# Mutating a nanobody against a DUF3990 protein

A proline sits exposed on a helix of the target, a DUF3990 domain-containing protein from Brevibacillus fluminis, near a strand and a cluster of tyrosines. The binder is a nanobody that reaches this site mainly through its CDR3 loop. All structures and binding effects here are predicted; none are measured.

Target: MSTVYRGIAFNEALHVVNKQQYEREERRYFLDGVVAKAVFGEGIYLVHDTDMAAQYAFCHAETENDFAAVISQQLTLDNPMILHRDYNEADLRKDALEWKYPDGNLPDNMWQTEPMLRVEKTGAIMREYLLHMKYDGIKYHVNNEFIYYISYFPCTQISDIRIDFIFDIHDLKNASVQVLRERYKLKNQYL

Starting nanobody: QVQLVETGGGLVQAGGSLRLSCAASGNGFKIYAMGWYRQAPGKQRELVAAIDMDGDTEYADSVQGRFTISRDNAKNAVYLQMNSLTPEDTAVYFCNALASLPADGVFLYEYWGQGTQVTVSS

Predicted complex (target, then binder):
């Protein structure tokens, strides 16, 4: 069981905390209107680090433009696939594709579709492969600095969902995530 | 954050050759894959060729054996050598890149160039 973080829009954060349940698929930060896709298929994507969670919270504030939240929760993965430099995302993708298509005959529409649809389809195959092999999520060590967690069964794997801090997205121009977090904690921890 | 610049388009006679180039520039990104797509008038954009970080390539059936994609990792650049061109190869050719932030190995962002015209005359 580990304390992990996720960034989302402020109004969504209120809903998730009230329900103690995530209801929406992952959306990503949009610099200049770019769309992003998660590579491991459908799941709840979480990080060990509040700075990274705050970056993702920025991209979820699309209709609320002013406010975003970092959410904390307890994560329990009973049998995660462990990814690292010696067995990474590309190795998993290769193994999953070979498992799904042992003769090497990939469907034509996978390779001739738009690139982001290809990412979505390969992600679904990797998820299917991992579930077939009885993994319940992923713990991914990205470089020696960051850990991503992917929860495939969030209703049973995620508990104790709380707002860690709230910030105005425009304040990131003038202050670090750590400063904004400290300001929030001081303001909201009086007894 | 990532900018793609295509060069090398133009007019060429059937049976001729062209070499397209695309360089990715920007700060704080890692290229996972690059590729070329094309769009002829009245048609949907289609894959031509792609290459990933490991050098693995993918080609549309219509260009297999005639086109070669290659990559220069030091420049974050991709090249398309186009041989035995026919009028059916006439299109706007777009560079595409899938990239991530250095600390973000689980999300891919898609970037497109402005396109370069290739015209093959009979």
């Amino acid at each position: 069981m580990s304390t992990v973080y996720r960034g989302i829009a402020f109004n969504e954060a209120l809903h998730v905390v009230n329900k103690q349940q995530y209801e929406r698929e992952e959306r990503r930060y949009f610099l200049d209107g770019v769309v992003a896709k998660a590579v491991f298929g459908e799941g709840i994507y979480l990080v060990h680090d509040t700075d990274m969670a705050a970056q993702y919270a920025f991209c979820h504030a699309e209709t609320e433009n002013d406010f975003a939240a970092v959410i904390s929760q307890q994560l329990t993965l009973d049998n995660p696939m462990i990814l690292h430099r010696d067995y990474n995302e590309a190795d998993l993708r290769k193994d999953a594709l070979e498992w799904k298509y042992p003769d090497g005959n990939l469907p034509d529409n996978m390779w001739q579709t738009e690139p982001m649809l290809r990412v979505e389809k390969t992600g679904a195959i990797m998820r299917e492969y991992l579930l077939h092999m009885k993994y319940d999520g992923i713990k991914y060590h990205v470089n020696n600095e960051f850990i991503y967690y992917i929860s495939y069964f969030p209703c049973t794997q995620i508990s104790d969902i709380r707002i860690d801090f709230i910030f105005d997205i425009h304040d990131l121009k003038n202050a670090s995530v750590q400063v904004l977090r400290e300001r929030y904690k001081l303001k909201n921890q009086y007894l | 954050q990532v900018q793609l610049v295509e060069t090398g388009g133009g007019l060429v006679q059937a049976g001729g050759s062209l070499r397209l180039s695309c360089a990715a520039s920007g700060n704080g990104f890692k290229i996972y894959a690059m590729g070329w797509y094309r769009q002829a008038p009245g048609k949907q954009r289609e894959l031509v060729a792609a290459i990933d970080m490991d050098g693995d390539t993918e080609y549309a059936d219509s260009v297999q054996g005639r086109f070669t994609i290659s990559r220069d990792n030091a420049k974050n650049a991709v090249y398309l050598q186009m041989n035995s061109l026919t009028p059916e190869d006439t299109a706007v050719y777009f560079c595409n890149a899938l990239a991530s932030l250095p600390a973000d190995g689980v999300f891919l962002y898609e970037y497109w160039g402005q396109g370069t015209q290739v015209t093959v005359s009979s």

Residues are numbered sequentially along each chain, without an antibody numbering scheme. Each round mutates the best design so far and is compared with it.

## Round 1

Q: Does A103V reduce predicted binding to the target?

A: Yes, it reduces it. In CDR3, Ala103 has no stable contact, and valine only grazes target Val142 and Asn143. The branched side chain may constrain the loop while burying little surface.

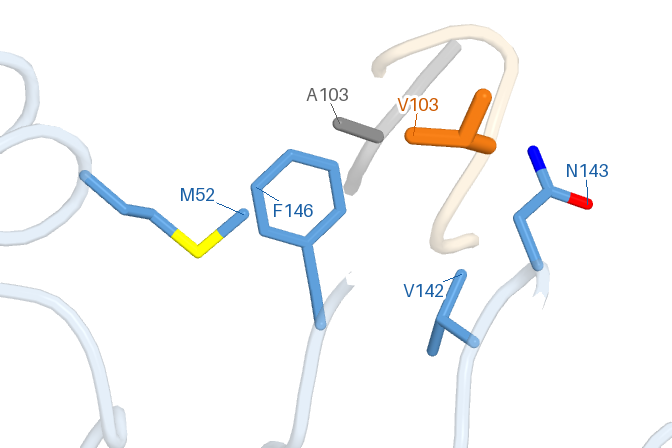
A103V near target Val142 and Asn143, with the old side chain gray, the new one orange and target residues blue. In every panel, a dashed line is a polar contact in that particular model; the text goes by what most predictions agree on, which may be fewer bonds.

## Round 2

Q: Does predicted binding rise after L98F?

A: No, it falls sharply. CDR3's Leu98 rests against target Pro115, whereas the variant has no reliable pose. The rigid ring may be hard to accommodate in this version of the binder.

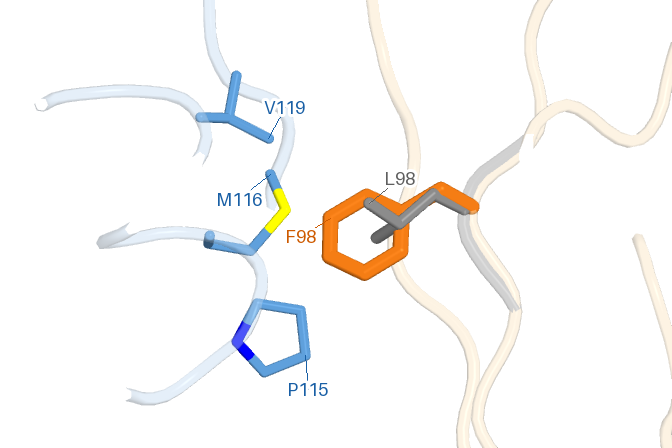
L98F overlaid on the earlier pose, near target Pro115, Met116 and Val119.

## Round 3

Q: Does I31L/A33I/V106L improve predicted binding, or is it a liability?

A: It's a serious liability, leaving no convincing pose. CDR1's Ile31 and Ala33 have no lasting contacts. CDR3's Val106 hydrogen-bonds backbone to backbone with target Val39 and nestles among Phe40, Tyr45, Tyr140 and Tyr148. Leucine may fit there poorly, but any of the mutations could be responsible.

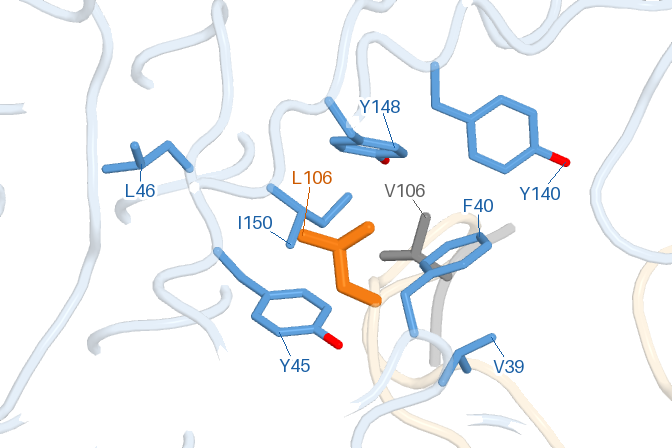
V106L near target Val39, Phe40, Tyr45, Tyr140 and Tyr148.

## Round 4

Q: Does Y109S/E110I/Y111R leave predicted affinity intact?

A: No, it drops steeply, and the binder's placement becomes uncertain. In the unmutated CDR3, Tyr109 covers target Val34 and Ala36, Glu110 lies against Pro115 and Met116, and Tyr111 brushes Val34. Losing both aromatic rings plausibly weakens this nonpolar packing, though no mutation is isolated.

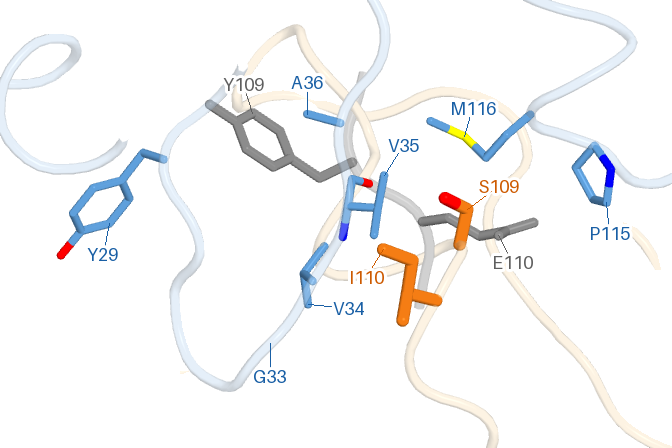
Y109S/E110I overlaid on the earlier pose, near target Val34, Ala36, Pro115 and Met116.

## Round 5

Q: Is Y109W expected to increase affinity?

A: No; little change is expected. Tryptophan keeps target Ala36 and trades Val34 for Cys59, while binder Pro102 gains target Tyr56. One large aromatic seems to stand in for another, and the starting design stays.

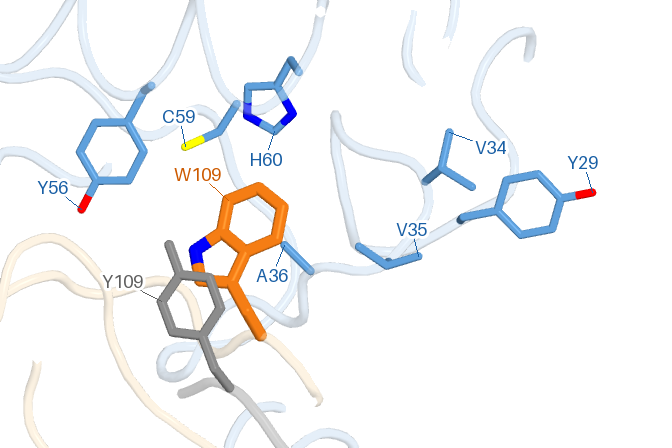
Y109W near target Val34, Ala36 and Cys59.

## Round 6

Q: Does G105T help or hurt predicted binding?

A: It hurts. CDR3's Gly105 skims target Tyr148, and threonine makes only glancing contact with Val39, Glu89 and Tyr140. The loop may need backbone angles that glycine adopts more easily.

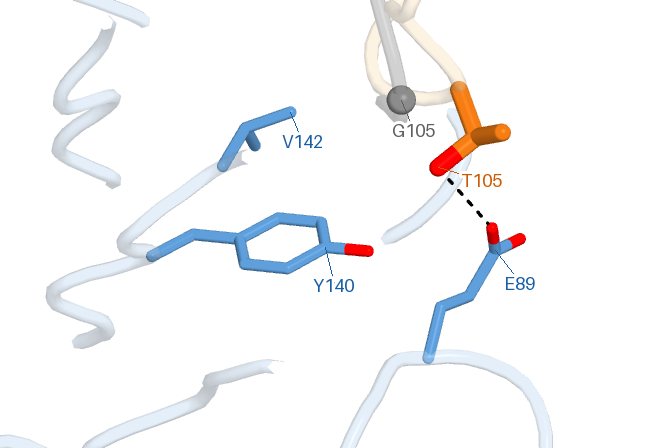
G105T near target Glu89, Tyr140 and Val142.

## Round 7

Q: Does F107A reduce predicted binding?

A: Yes, it reduces it. CDR3's Phe107 contacts target Glu26, Ala38, Tyr45 and Tyr56; alanine keeps only Tyr56. The binder shifts, with its Tyr37 and Leu98 leaving target Pro115 and its Ala50 arriving there. The ring appears to anchor the pose.

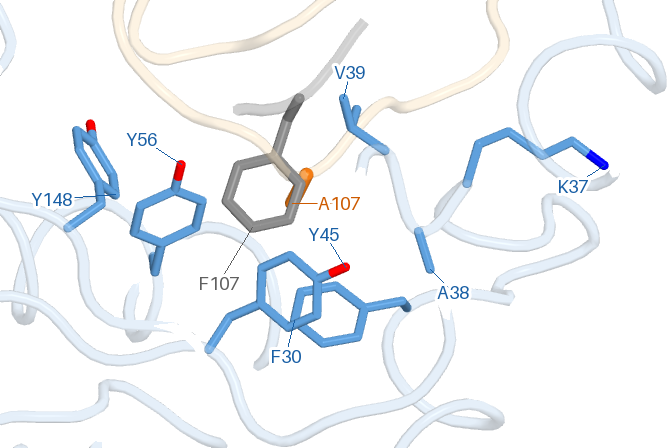
F107A near target Ala38, Tyr45 and Tyr56.

## Round 8

Q: Does predicted binding rise after L98A?

A: No, it falls sharply, with no dependable pose. Alanine is probably too short to replace leucine's hydrophobic contact with target Pro115.

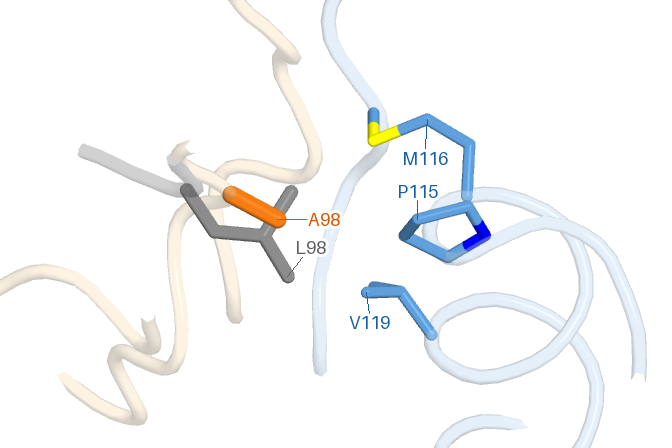
L98A overlaid on the earlier pose, near target Pro115, Met116 and Val119.

## Round 9

Q: Does A103F/V106F/L108I improve predicted binding, or is it a liability?

A: It's a liability. Phe103 gains target Gln55 and a backbone hydrogen bond to Tyr148. Phe106 keeps its backbone bond but exchanges target Phe40 and Tyr140 for Ile150. Ile108, like leucine, pairs with target Lys37's backbone and touches Val39 and Val119. The added contacts leave the decline unexplained.

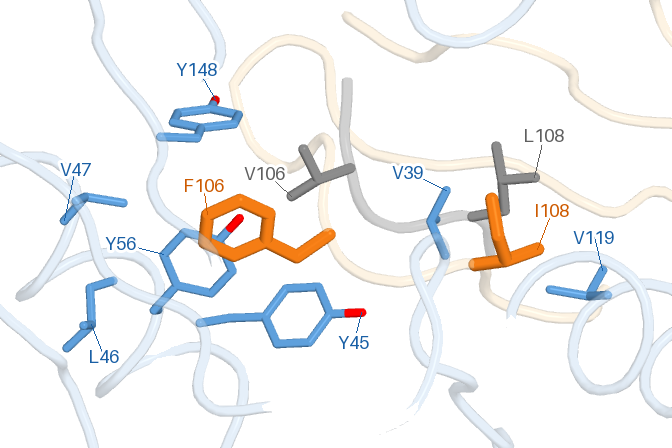
V106F/L108I near target Val39, Tyr45, Val119 and Tyr148.

## Round 10

Q: Does S100R leave predicted affinity intact?

A: It actually increases it. CDR3's Ser100 has no persistent contact, but the long, positive arginine forms a salt bridge with target Glu89, the likely source of the gain. Binder Tyr37 and Pro102 also pick up target Thr113 and Tyr56, respectively. S100R is carried forward.

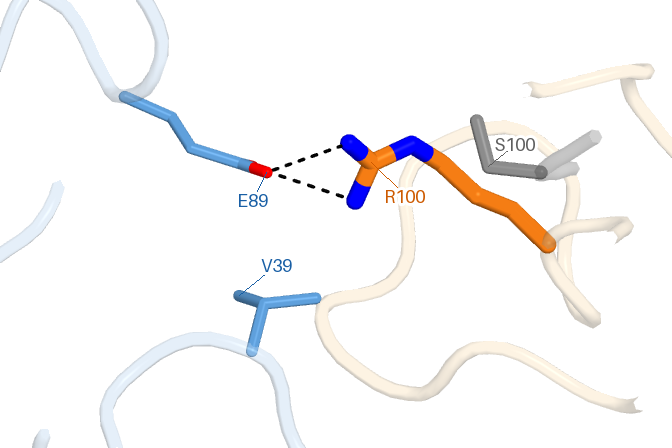
S100R near target Val39 and Glu89.

## Round 11

Q: Is R100F/V106Q/E110S expected to increase affinity?

A: No; a large decrease is expected, and no credible pose emerges. Phenylalanine cannot form the salt bridge to target Glu89, and glutamine brings a polar group to the aromatic cluster. Serine shortens Glu110, which touches target Met116 and pairs with Val35's backbone. Each could contribute.

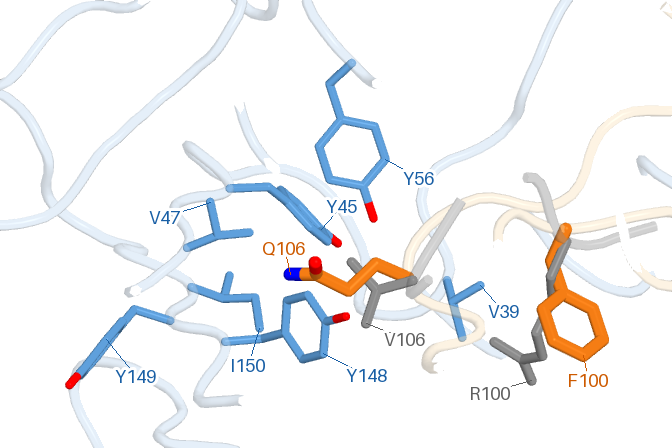
R100F/V106Q near target Val39, Tyr45 and Tyr148.

## Round 12

Q: Does G105P help or hurt predicted binding?

A: It hurts. Proline packs against target Tyr140, Val142 and Tyr148, and its neighbors gain hydrogen bonds, but binder Val106 loses target Tyr140 and the contacts with Thr113 and Tyr56 gained in round 10 disappear. As with threonine, a stiffer backbone may be the cost.

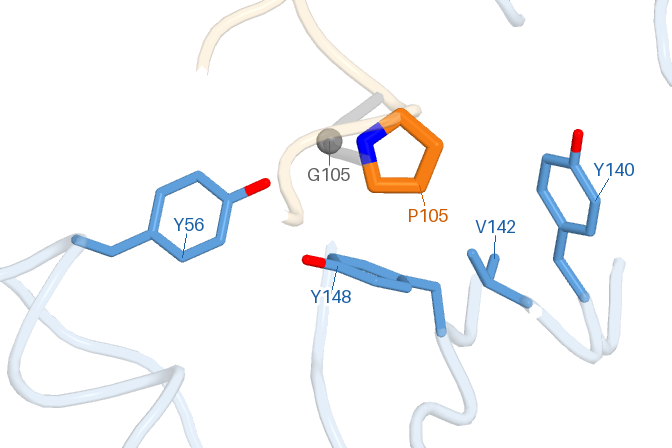
G105P near target Tyr140, Val142 and Tyr148.

## Round 13

Q: Does Y109F reduce predicted binding?

A: Yes, greatly, and the pose is no longer reliable. Only a hydroxyl is removed, and tyrosine's packing against target Val34 and Ala36 doesn't explain the loss. Tryptophan, tolerated earlier, also carries a polar group, which might matter.

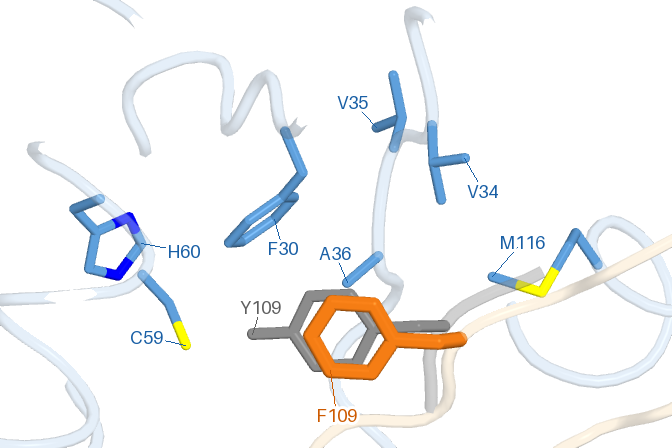
Y109F near target Val34, Ala36 and Cys59.

## Round 14

Q: Does predicted binding rise after Y32M/L98F/E110Q?

A: Yes, it rises. In CDR1, Met32 gives up tyrosine's hydrogen bond to target Arg93. Phe98 keeps target Pro115 and Met116, and the uncharged Gln110 keeps Met116 and the Val35 backbone bond. Binder Leu108 moves from target Val39 to Pro115 and Met116, binder Tyr109 gains Cys59, and binder Tyr37 loses Thr113 and Pro115.

L98F alone was very unfavorable in round 2, so its effect seems to depend on the surrounding sequence. No single mutation can be credited, and all three are carried forward.

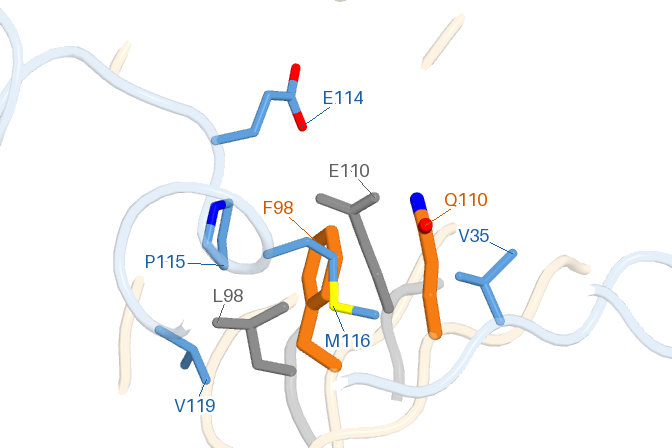
L98F/E110Q near target Val35, Pro115 and Met116.

## Round 15

Q: Does L108I improve predicted binding, or is it a liability?

A: It's a liability. Isoleucine retains target Val119 and the Lys37 backbone bond, but swaps Pro115 and Met116 for Val39. Branching closer to the backbone may suit the helix face less well.

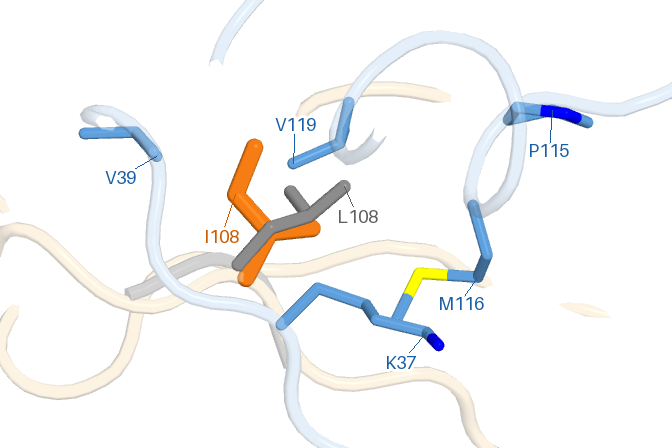
L108I near target Lys37, Val39, Pro115, Met116 and Val119.

## Round 16

Q: Does A33V leave predicted affinity intact?

A: No, it drops steeply, leaving no trustworthy pose. CDR1's Ala33 only just reaches target Pro115. There may be no room for a branched side chain, which would also fit round 3's isoleucine.

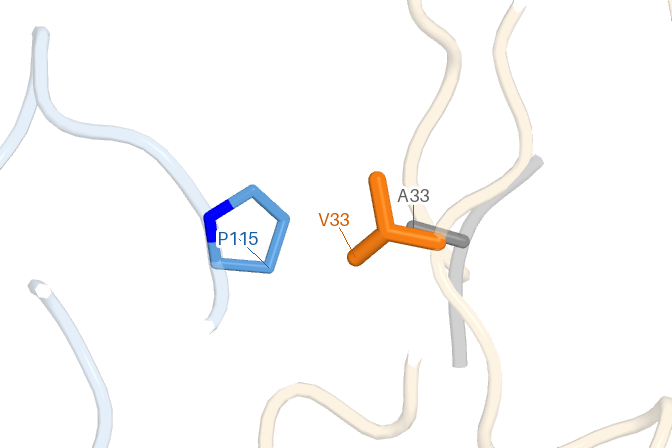
A33V overlaid on the earlier pose, near target Pro115.

## What this target wants

The best design, from round 14, carries Y32M/L98F/S100R/E110Q. Its predicted binding is far better than the starting design's, with moderate confidence in the interface.

Final nanobody: QVQLVETGGGLVQAGGSLRLSCAASGNGFKIMAMGWYRQAPGKQRELVAAIDMDGDTEYADSVQGRFTISRDNAKNAVYLQMNSLTPEDTAVYFCNAFARLPADGVFLYQYWGQGTQVTVSS

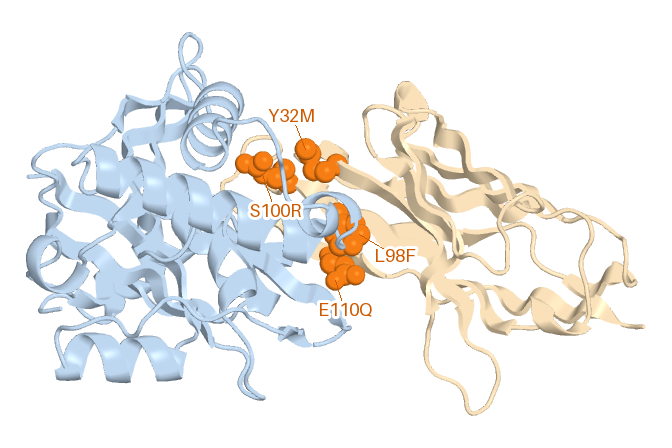
The final complex, target pale blue and binder pale orange, with mutated side chains as orange spheres.

The predictions favor a CDR3 that runs along the target's strand, with binder Val106, Leu108 and Gln110 pairing with the backbones of target Val39, Lys37 and Val35. Val106 and Phe107 supply nonpolar packing against the target's tyrosines, while Tyr109 covers target Ala36, Tyr56 and Cys59. Target Pro115 and Met116 call for substantial hydrophobic side chains: leucine at binder position 108 and, depending on context, leucine or phenylalanine at 98. Target Glu89 rewards arginine at binder position 100.

In the binder, the predictions disfavor enlarging Ala33 or Ala103, replacing Gly105, cutting position 98 or 107 down to alanine, and placing isoleucine at 108 or phenylalanine at 109.